Mutating a minibinder against a sigma-70 region 4 domain

A tryptophan sits among the hydrophobic side chains of a helix in the target, a bacterial RNA polymerase sigma factor 70 region 4 type 2 domain-containing protein. All structures and verdicts here come from computation, with no experiment behind them.

Target: MRNKAQYSLDCDDGIEYSACQHEPSPQELLERKELFYHLWNALNSLPEVQGVRVEAHLILGKSYTRIAKEQGADRSAVRRSVKRGKTAMKKYLKKVL

Starting binder, 76 residues: RREAFRKLLERAESGDAAAIAALEALVALFLSPSGSEIMKIINRILEEDLGMTEMSPEERREYEESFAEDEDEDDD

The two are predicted to dock like this:
Amino acid sequence: MRNKAQYSLDCDDGIEYSACQHEPSPQELLERKELFYHLWNALNSLPEVQGVRVEAHLILGKSYTRIAKEQGADRSAVRRSVKRGKTAMKKYLKKVL
Amino acid sequence: RREAFRKLLERAESGDAAAIAALEALVALFLSPSGSEIMKIINRILEEDLGMTEMSPEERREYEESFAEDEDEDDD
């Protein structure tokens, strides 16, 4: 009998190496979705200006200088906002995970 | 408001593998102390695979320079 991965039918076609690990189970899909919702909630927990800056920097790929120009703000204020937002999101996620 | 993130979530919910990878990398960013390499991976996925970001070559250089700046201040 092969290793115990056979009684997990989802792994049957990928047993020889690690192939069945690329298809998540229904429980893994639910856990991933919850993780993404936690990330969404963390971002939305930030003050509005801080959240806009974090989203712009991390997701829209804007430099601190570009964000500052778009908002009429000081670059150092933008950088500080993004750093505080990232720290708050890290704290949030560590608490819920 | 949070429209970029919402679009990313919607694509991931529809099964877009690049959107899922970007979101997983974002989670890893916040759970790991090493951020600059993860940020590069996230940006590449968002720009090249998802088309959600745009950067000129000059802005990309400044964006990547900010990673070193941030790491210096976070060093002990």
């Amino acid at each position: 009998m092969r290793n115990k991965a056979q009684y997990s039918l989802d792994c049957d076609d990928g047993i020889e190496y690690s192939a069945c690990q690329h298809e998540p189970s229904p429980q893994e899909l639910l856990e991933r979705k919850e993780l993404f919702y936690h990330l969404w909630n963390a971002l939305n927990s930030l003050p509005e200006v801080q959240g806009v800056r974090v989203e712009a920097h991390l997701i829209l790929g804007k430099s601190y200088t570009r964000i500052a120009k778009e908002q009429g703000a000081d670059r150092s204020a933008v950088r500080r906002s993004v750093k505080r937002g990232k720290t708050a999101m890290k704290k949030y996620l560590k608490k819920v995970l | 408001r949070r429209e970029a993130f919402r679009k990313l979530l919607e694509r991931a919910e529809s099964g877009d593998a690049a959107a899922i990878a970007a979101l997983e990398a974002l989670v890893a960013l916040f759970l790991s102390p090493s951020g600059s390499e993860i940020m590069k991976i996230i940006n590449r996925i968002l720009e090249e695979d998802l088309g959600m970001t745009e950067m000129s070559p000059e802005e990309r250089r400044e964006y990547e320079e900010s990673f070193a700046e941030d790491e210096d201040e976070d060093d002990d």

The binder's first two helices cover target F36, L39, W40 and I59, while its acidic fourth helix faces Y64, R75 and R79. Below, mutated residues are the binder's and the residues they touch are the target's. Each mutant is compared with the parent, the best design so far.

The first mutant combines R2→H, F30→I and S66→D. R2 lies against W40, L43, G51 and E55, F30 against L39, L58 and the K86–L93 stretch, and S66 against Y64. The set is predicted to be helpful and becomes the parent. H2 adds V52, while I30 keeps only the K86–L93 stretch. D66 reaches H57 and S63, hydrogen-bonds to the Y64 backbone and forms a salt bridge with R75. That charge pairing is a plausible contributor, though not isolated.

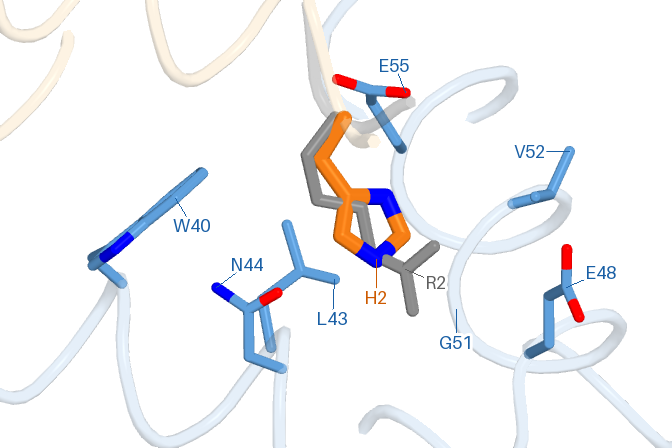
R2→H near target W40, V52 and E55, with the old side chain gray, the new one orange and target residues blue. In every panel, a dashed line is a polar contact in that particular model; the discussion ignores those that don't recur across predictions.

E3→A and A4→G alter helix 1, where E3 grazes E55 and A4 touches E55 and L60. The pair is predicted to be harmless, and the parent stays. G4 loses those nonpolar contacts but keeps a backbone hydrogen bond to E55, which needs no side chain.

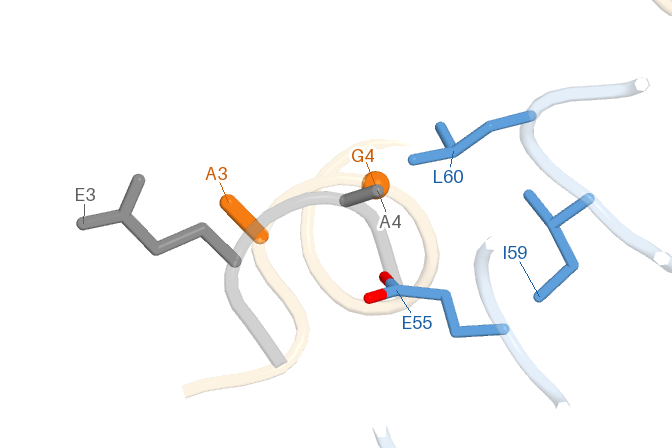
A4→G and E3→A beside target E55, I59 and L60.

A12→M and L26→I replace residues resting on F36 and I59, respectively. The prediction is neutral, so neither is kept. M12 adds K33 and I26 adds L39, but the extra contact apparently buys little.

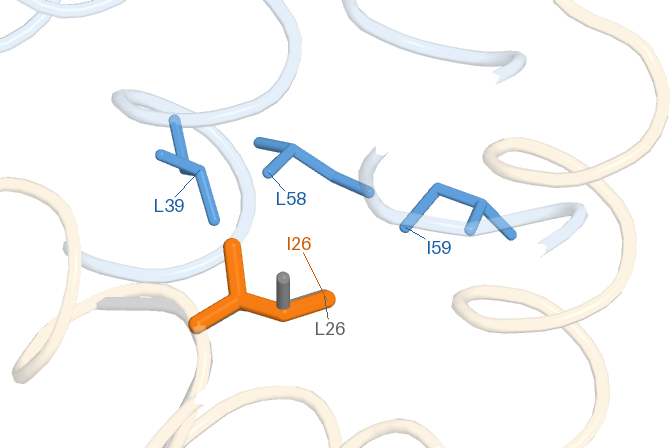
L26→I among target L39, L58 and I59.

Next come T53→I, in a loop touching L60, and Y63→L, whose ring meets H57, G61 and K62 and hydrogen-bonds to the H57 backbone. This mutant is predicted to be helpful and replaces the parent. I53 spans I59 and L60, while L63 retains only G61. A greasier residue may suit that aliphatic patch, or the ring may have fitted awkwardly.

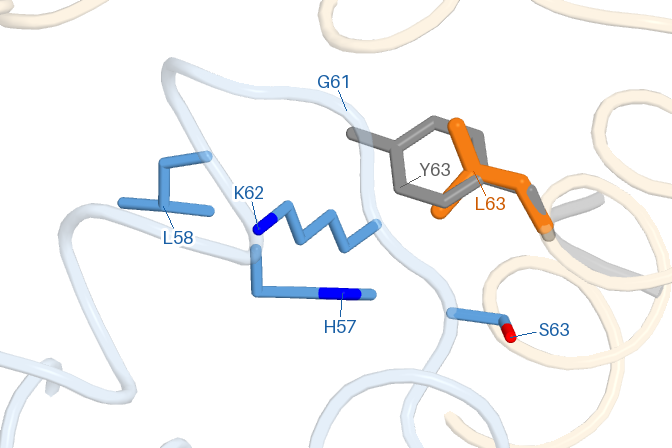
Y63→L near target H57, G61 and K62.

A4→G returns with F67→W. A4 touches E55 and L60, and F67 only brushes H57. Predicted to be helpful, both are carried forward. G4 keeps its backbone bond, binder H2 gains a hydrogen bond to E55, and W67 remains marginal. The earlier neutral G4 mutant points tentatively to W67, but its contacts offer no explanation.

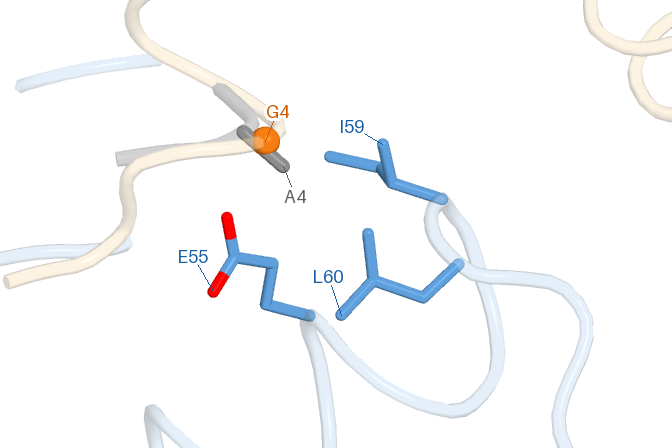
A4→G beside target E55, I59 and L60.

D70→E lengthens an acid that hydrogen-bonds to Y64 and pairs with R79, while D75→N alters one skimming K83. The change is predicted to be harmless and is set aside. E70 keeps Y64, adds H57 and trades R79 for K86, probably an even exchange. N75 has no lasting contact.

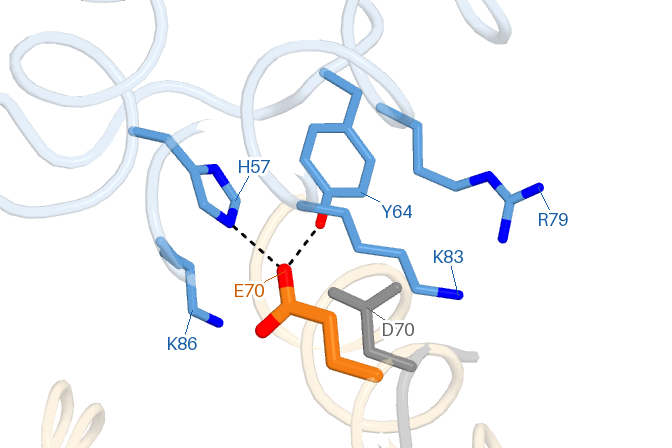
D70→E among target H57, Y64, R79 and K86.

D49→G changes a helix 3 residue with no stable target contact, and I53→T restores threonine against L60. The prediction is harmful, so the parent stands. T53 still touches L60, G49 makes no lasting contact, and binder H2 loses its bond to E55. Glycine may loosen the helix, or threonine may cover L60 less well.

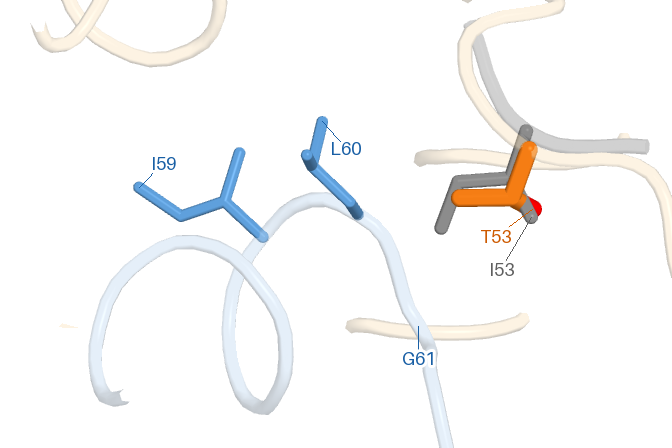
I53→T near target I59, L60 and G61.

L63→Y and D66→S restore two starting residues. L63 touches G61, and D66 engages H57, S63, Y64 and R75. The mutant is predicted to be very harmful and is dropped. Y63 regains its broad contacts, while S66 holds only Y64. Losing the R75 salt bridge is a likely cost, though the ring may share the blame.

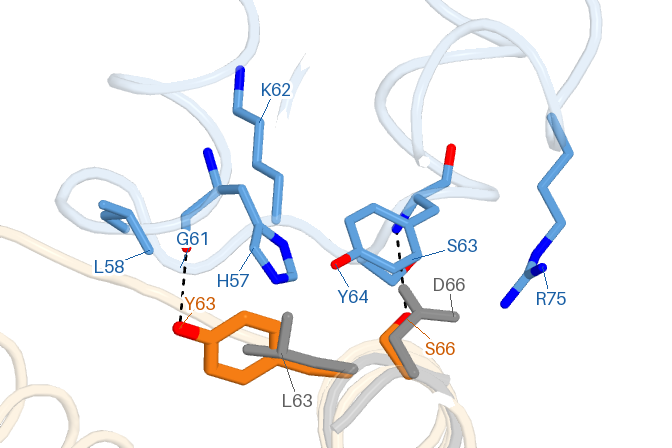
L63→Y and D66→S around target H57, G61, Y64 and R75.

L29→T, E59→Y and L63→F replace residues that touch L58, pair with R66 and rest on G61, respectively. Together they are predicted to be harmful and are discarded. T29 leaves L58, Y59 only grazes R66, and F63 spreads over H57, G61 and K62. The lost hydrophobic contact and salt bridge could account for this, although an aromatic at 63 again accompanies a decline.

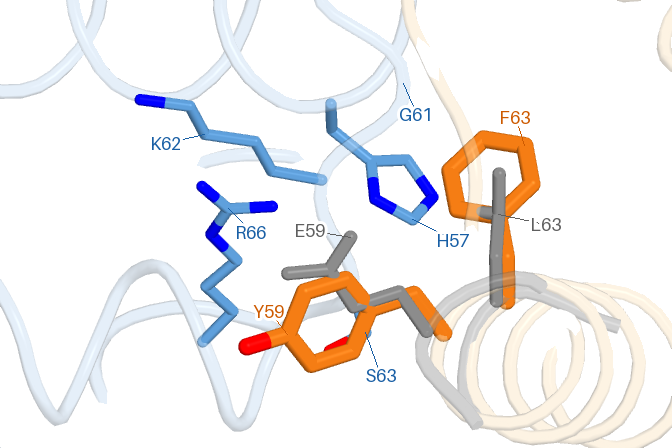
L63→F and E59→Y near target H57, G61, K62 and R66.

In E3→V and L26→F, the glutamate skims E55 and the leucine sits on I59. A harmful prediction leaves the parent in place. V3 stays peripheral, and F26 touches L58 as well as I59. The ring may be too bulky, or valine may start the helix poorly.

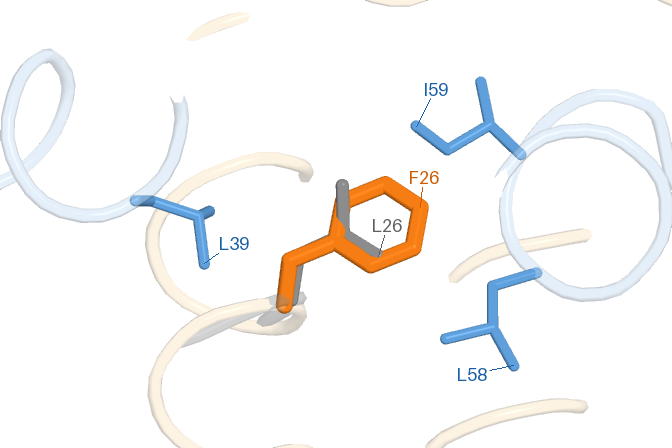
L26→F among target L39, L58 and I59.

R1→S changes a residue brushing W40 and N44, and E73→K reverses a charge paired with R79 and K83. This is predicted to be helpful, giving a new parent. S1 remains marginal, and K73 now sits near like charges on R79 and K83. The contacts do not explain the gain.

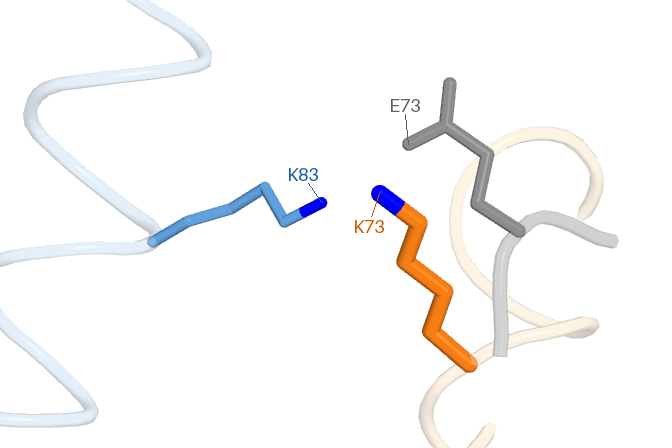
E73→K near target K83, with the old binder laid onto the new pose.

F5→Y alters a ring nestled among L39, W40, L43 and I59, and S34→K a loop residue without stable target contact. The pair is predicted to be harmless and is not retained. Y5 preserves those contacts and hydrogen-bonds to the F36 backbone, while K34 stays free. The ring itself probably does most of the work.

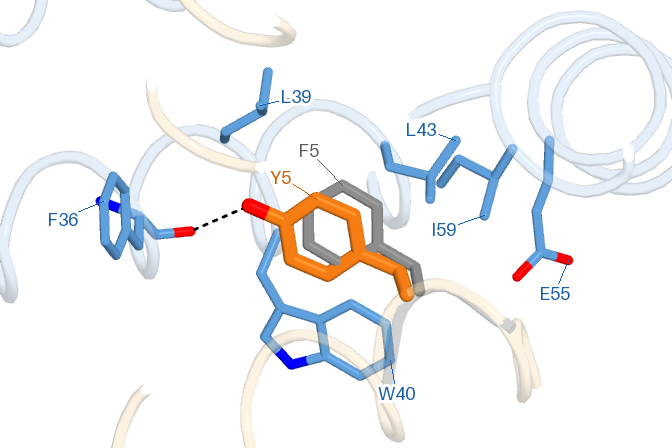
F5→Y among target F36, L39, W40, L43 and I59.

L31→E, S32→N and G35→S reshape the end of helix 2 and the following loop, with only L31 touching the target, at L93. The trio is predicted to be helpful and joins the parent. E31 merely grazes K90, and N32 and S35 make no lasting contact. However, binder P33 now lies against K86 and K90, with a backbone hydrogen bond to K86, suggesting a better-placed loop.

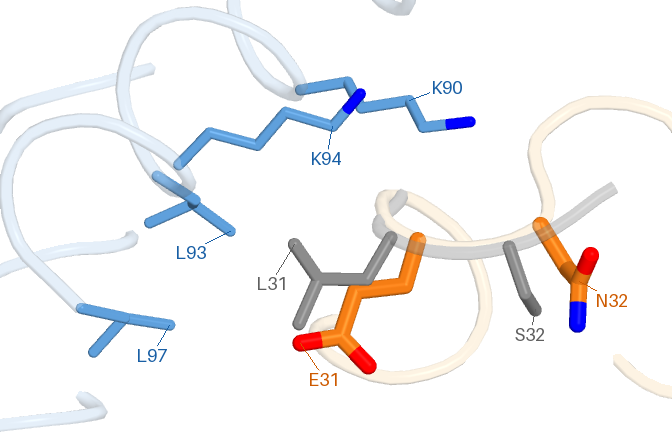
L31→E and S32→N near target K90, L93 and K94.

A21→R changes a residue without stable target contact, and E31→L replaces the acid skimming K90. The predicted effect is neutral, and the parent is unchanged. R21 stays free, while L31 recovers L93 and bonds to K90 through the backbone. The previous gain therefore probably owes more to the loop mutations than to E31.

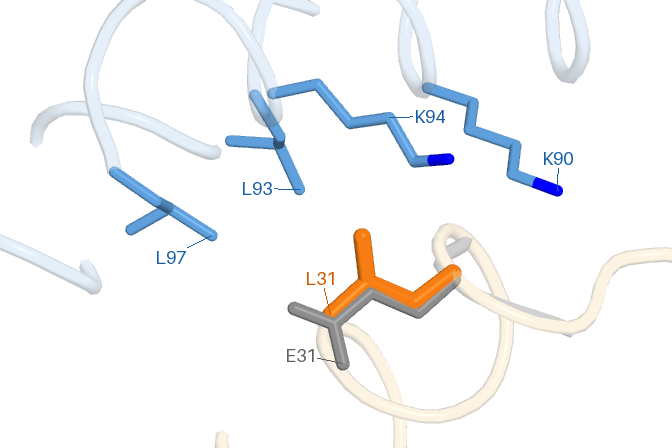
E31→L near target K90, L93 and K94.

L9→E and E24→L affect a leucine on F36 and W40 and a glutamate on F36. The swap is predicted to be harmless and is not adopted. E9 disengages, L24 stays on F36, and binder H2 and E3 gain hydrogen bonds to E55. Gains and losses may cancel.

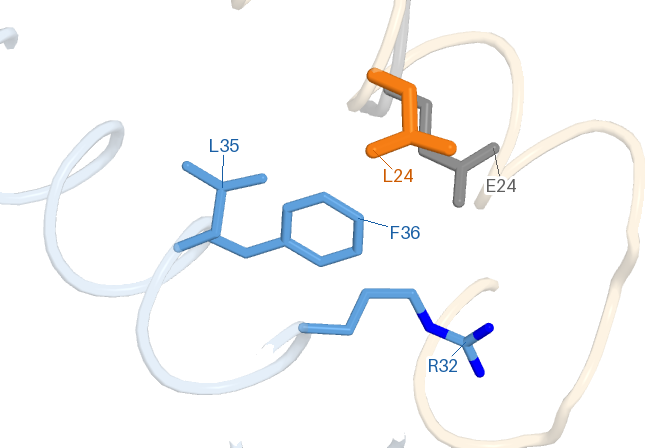
E24→L beside target R32, L35 and F36.

I20→K and L23→V change two residues covering F36, with I20 also touching R32. The mutant is predicted to be harmful and is rejected. V23 still meets F36, but K20 leaves it and sits near the positive R32, and binder E24 also slips off F36. Repulsion and thinner hydrophobic cover are both plausible causes.

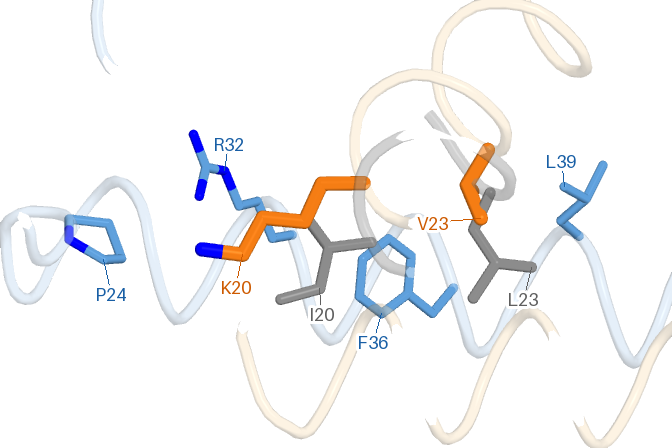
I20→K and L23→V around target R32 and F36.

E62→S and E69→D shorten acids that hydrogen-bond to S63 and pair with R75 and R79, respectively. The prediction is harmless, and the parent remains. S62 only brushes S63 and T65, D69 keeps R75 alone, and binder E59 loses its salt bridge to R66. These polar contacts appear to have some slack.

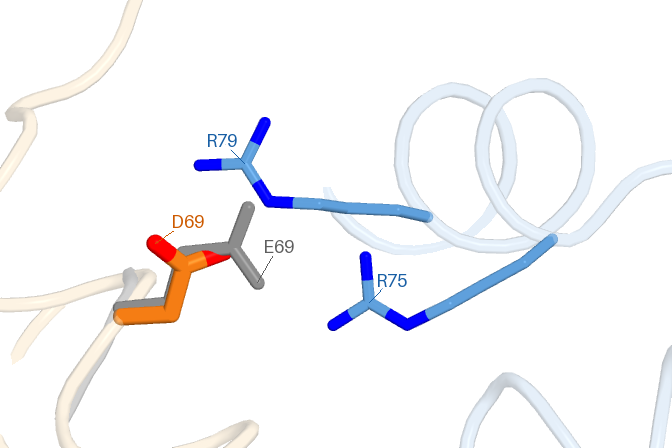
E69→D near target R75 and R79.

The best design is the parent formed by adding L31→E, S32→N and G35→S, and its predicted interface is confident and far better than the starting one: SHEGFRKLLERAESGDAAAIAALEALVALIENPSSSEIMKIINRILEEDLGMIEMSPEERRELEEDWAEDEDKDDD

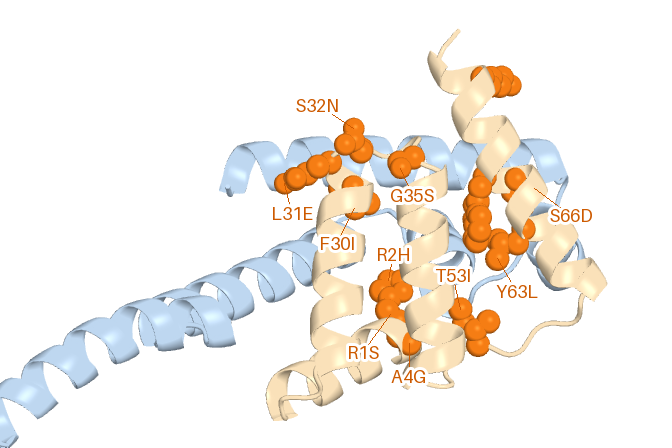
The final complex, with the target pale blue, the binder pale orange and side chains that differ from the start as orange spheres.

The predictions favor hydrophobic cover for target F36, L39, W40, L43 and L58–L60, supplied by an aromatic at binder position 5 and aliphatic residues at 20, 23, 26, 27, 29 and 53. Binder H2 lies by target W40 and E55, the backbone at binder 4 and 5 bonds to E55, and binder I30 and P33 cover the target's K86–L93 stretch. Along helix 4, the favored pattern is leucine at 63 and aspartate at 66, with acids at 69 and 70 also facing target R75 and R79, although not every salt bridge is needed. The predictions disfavor mutants with rings at binder 26 or 63, serine at 66, glycine at 49 or lysine at 20 beside target R32, with the caution that each was tested alongside other mutations.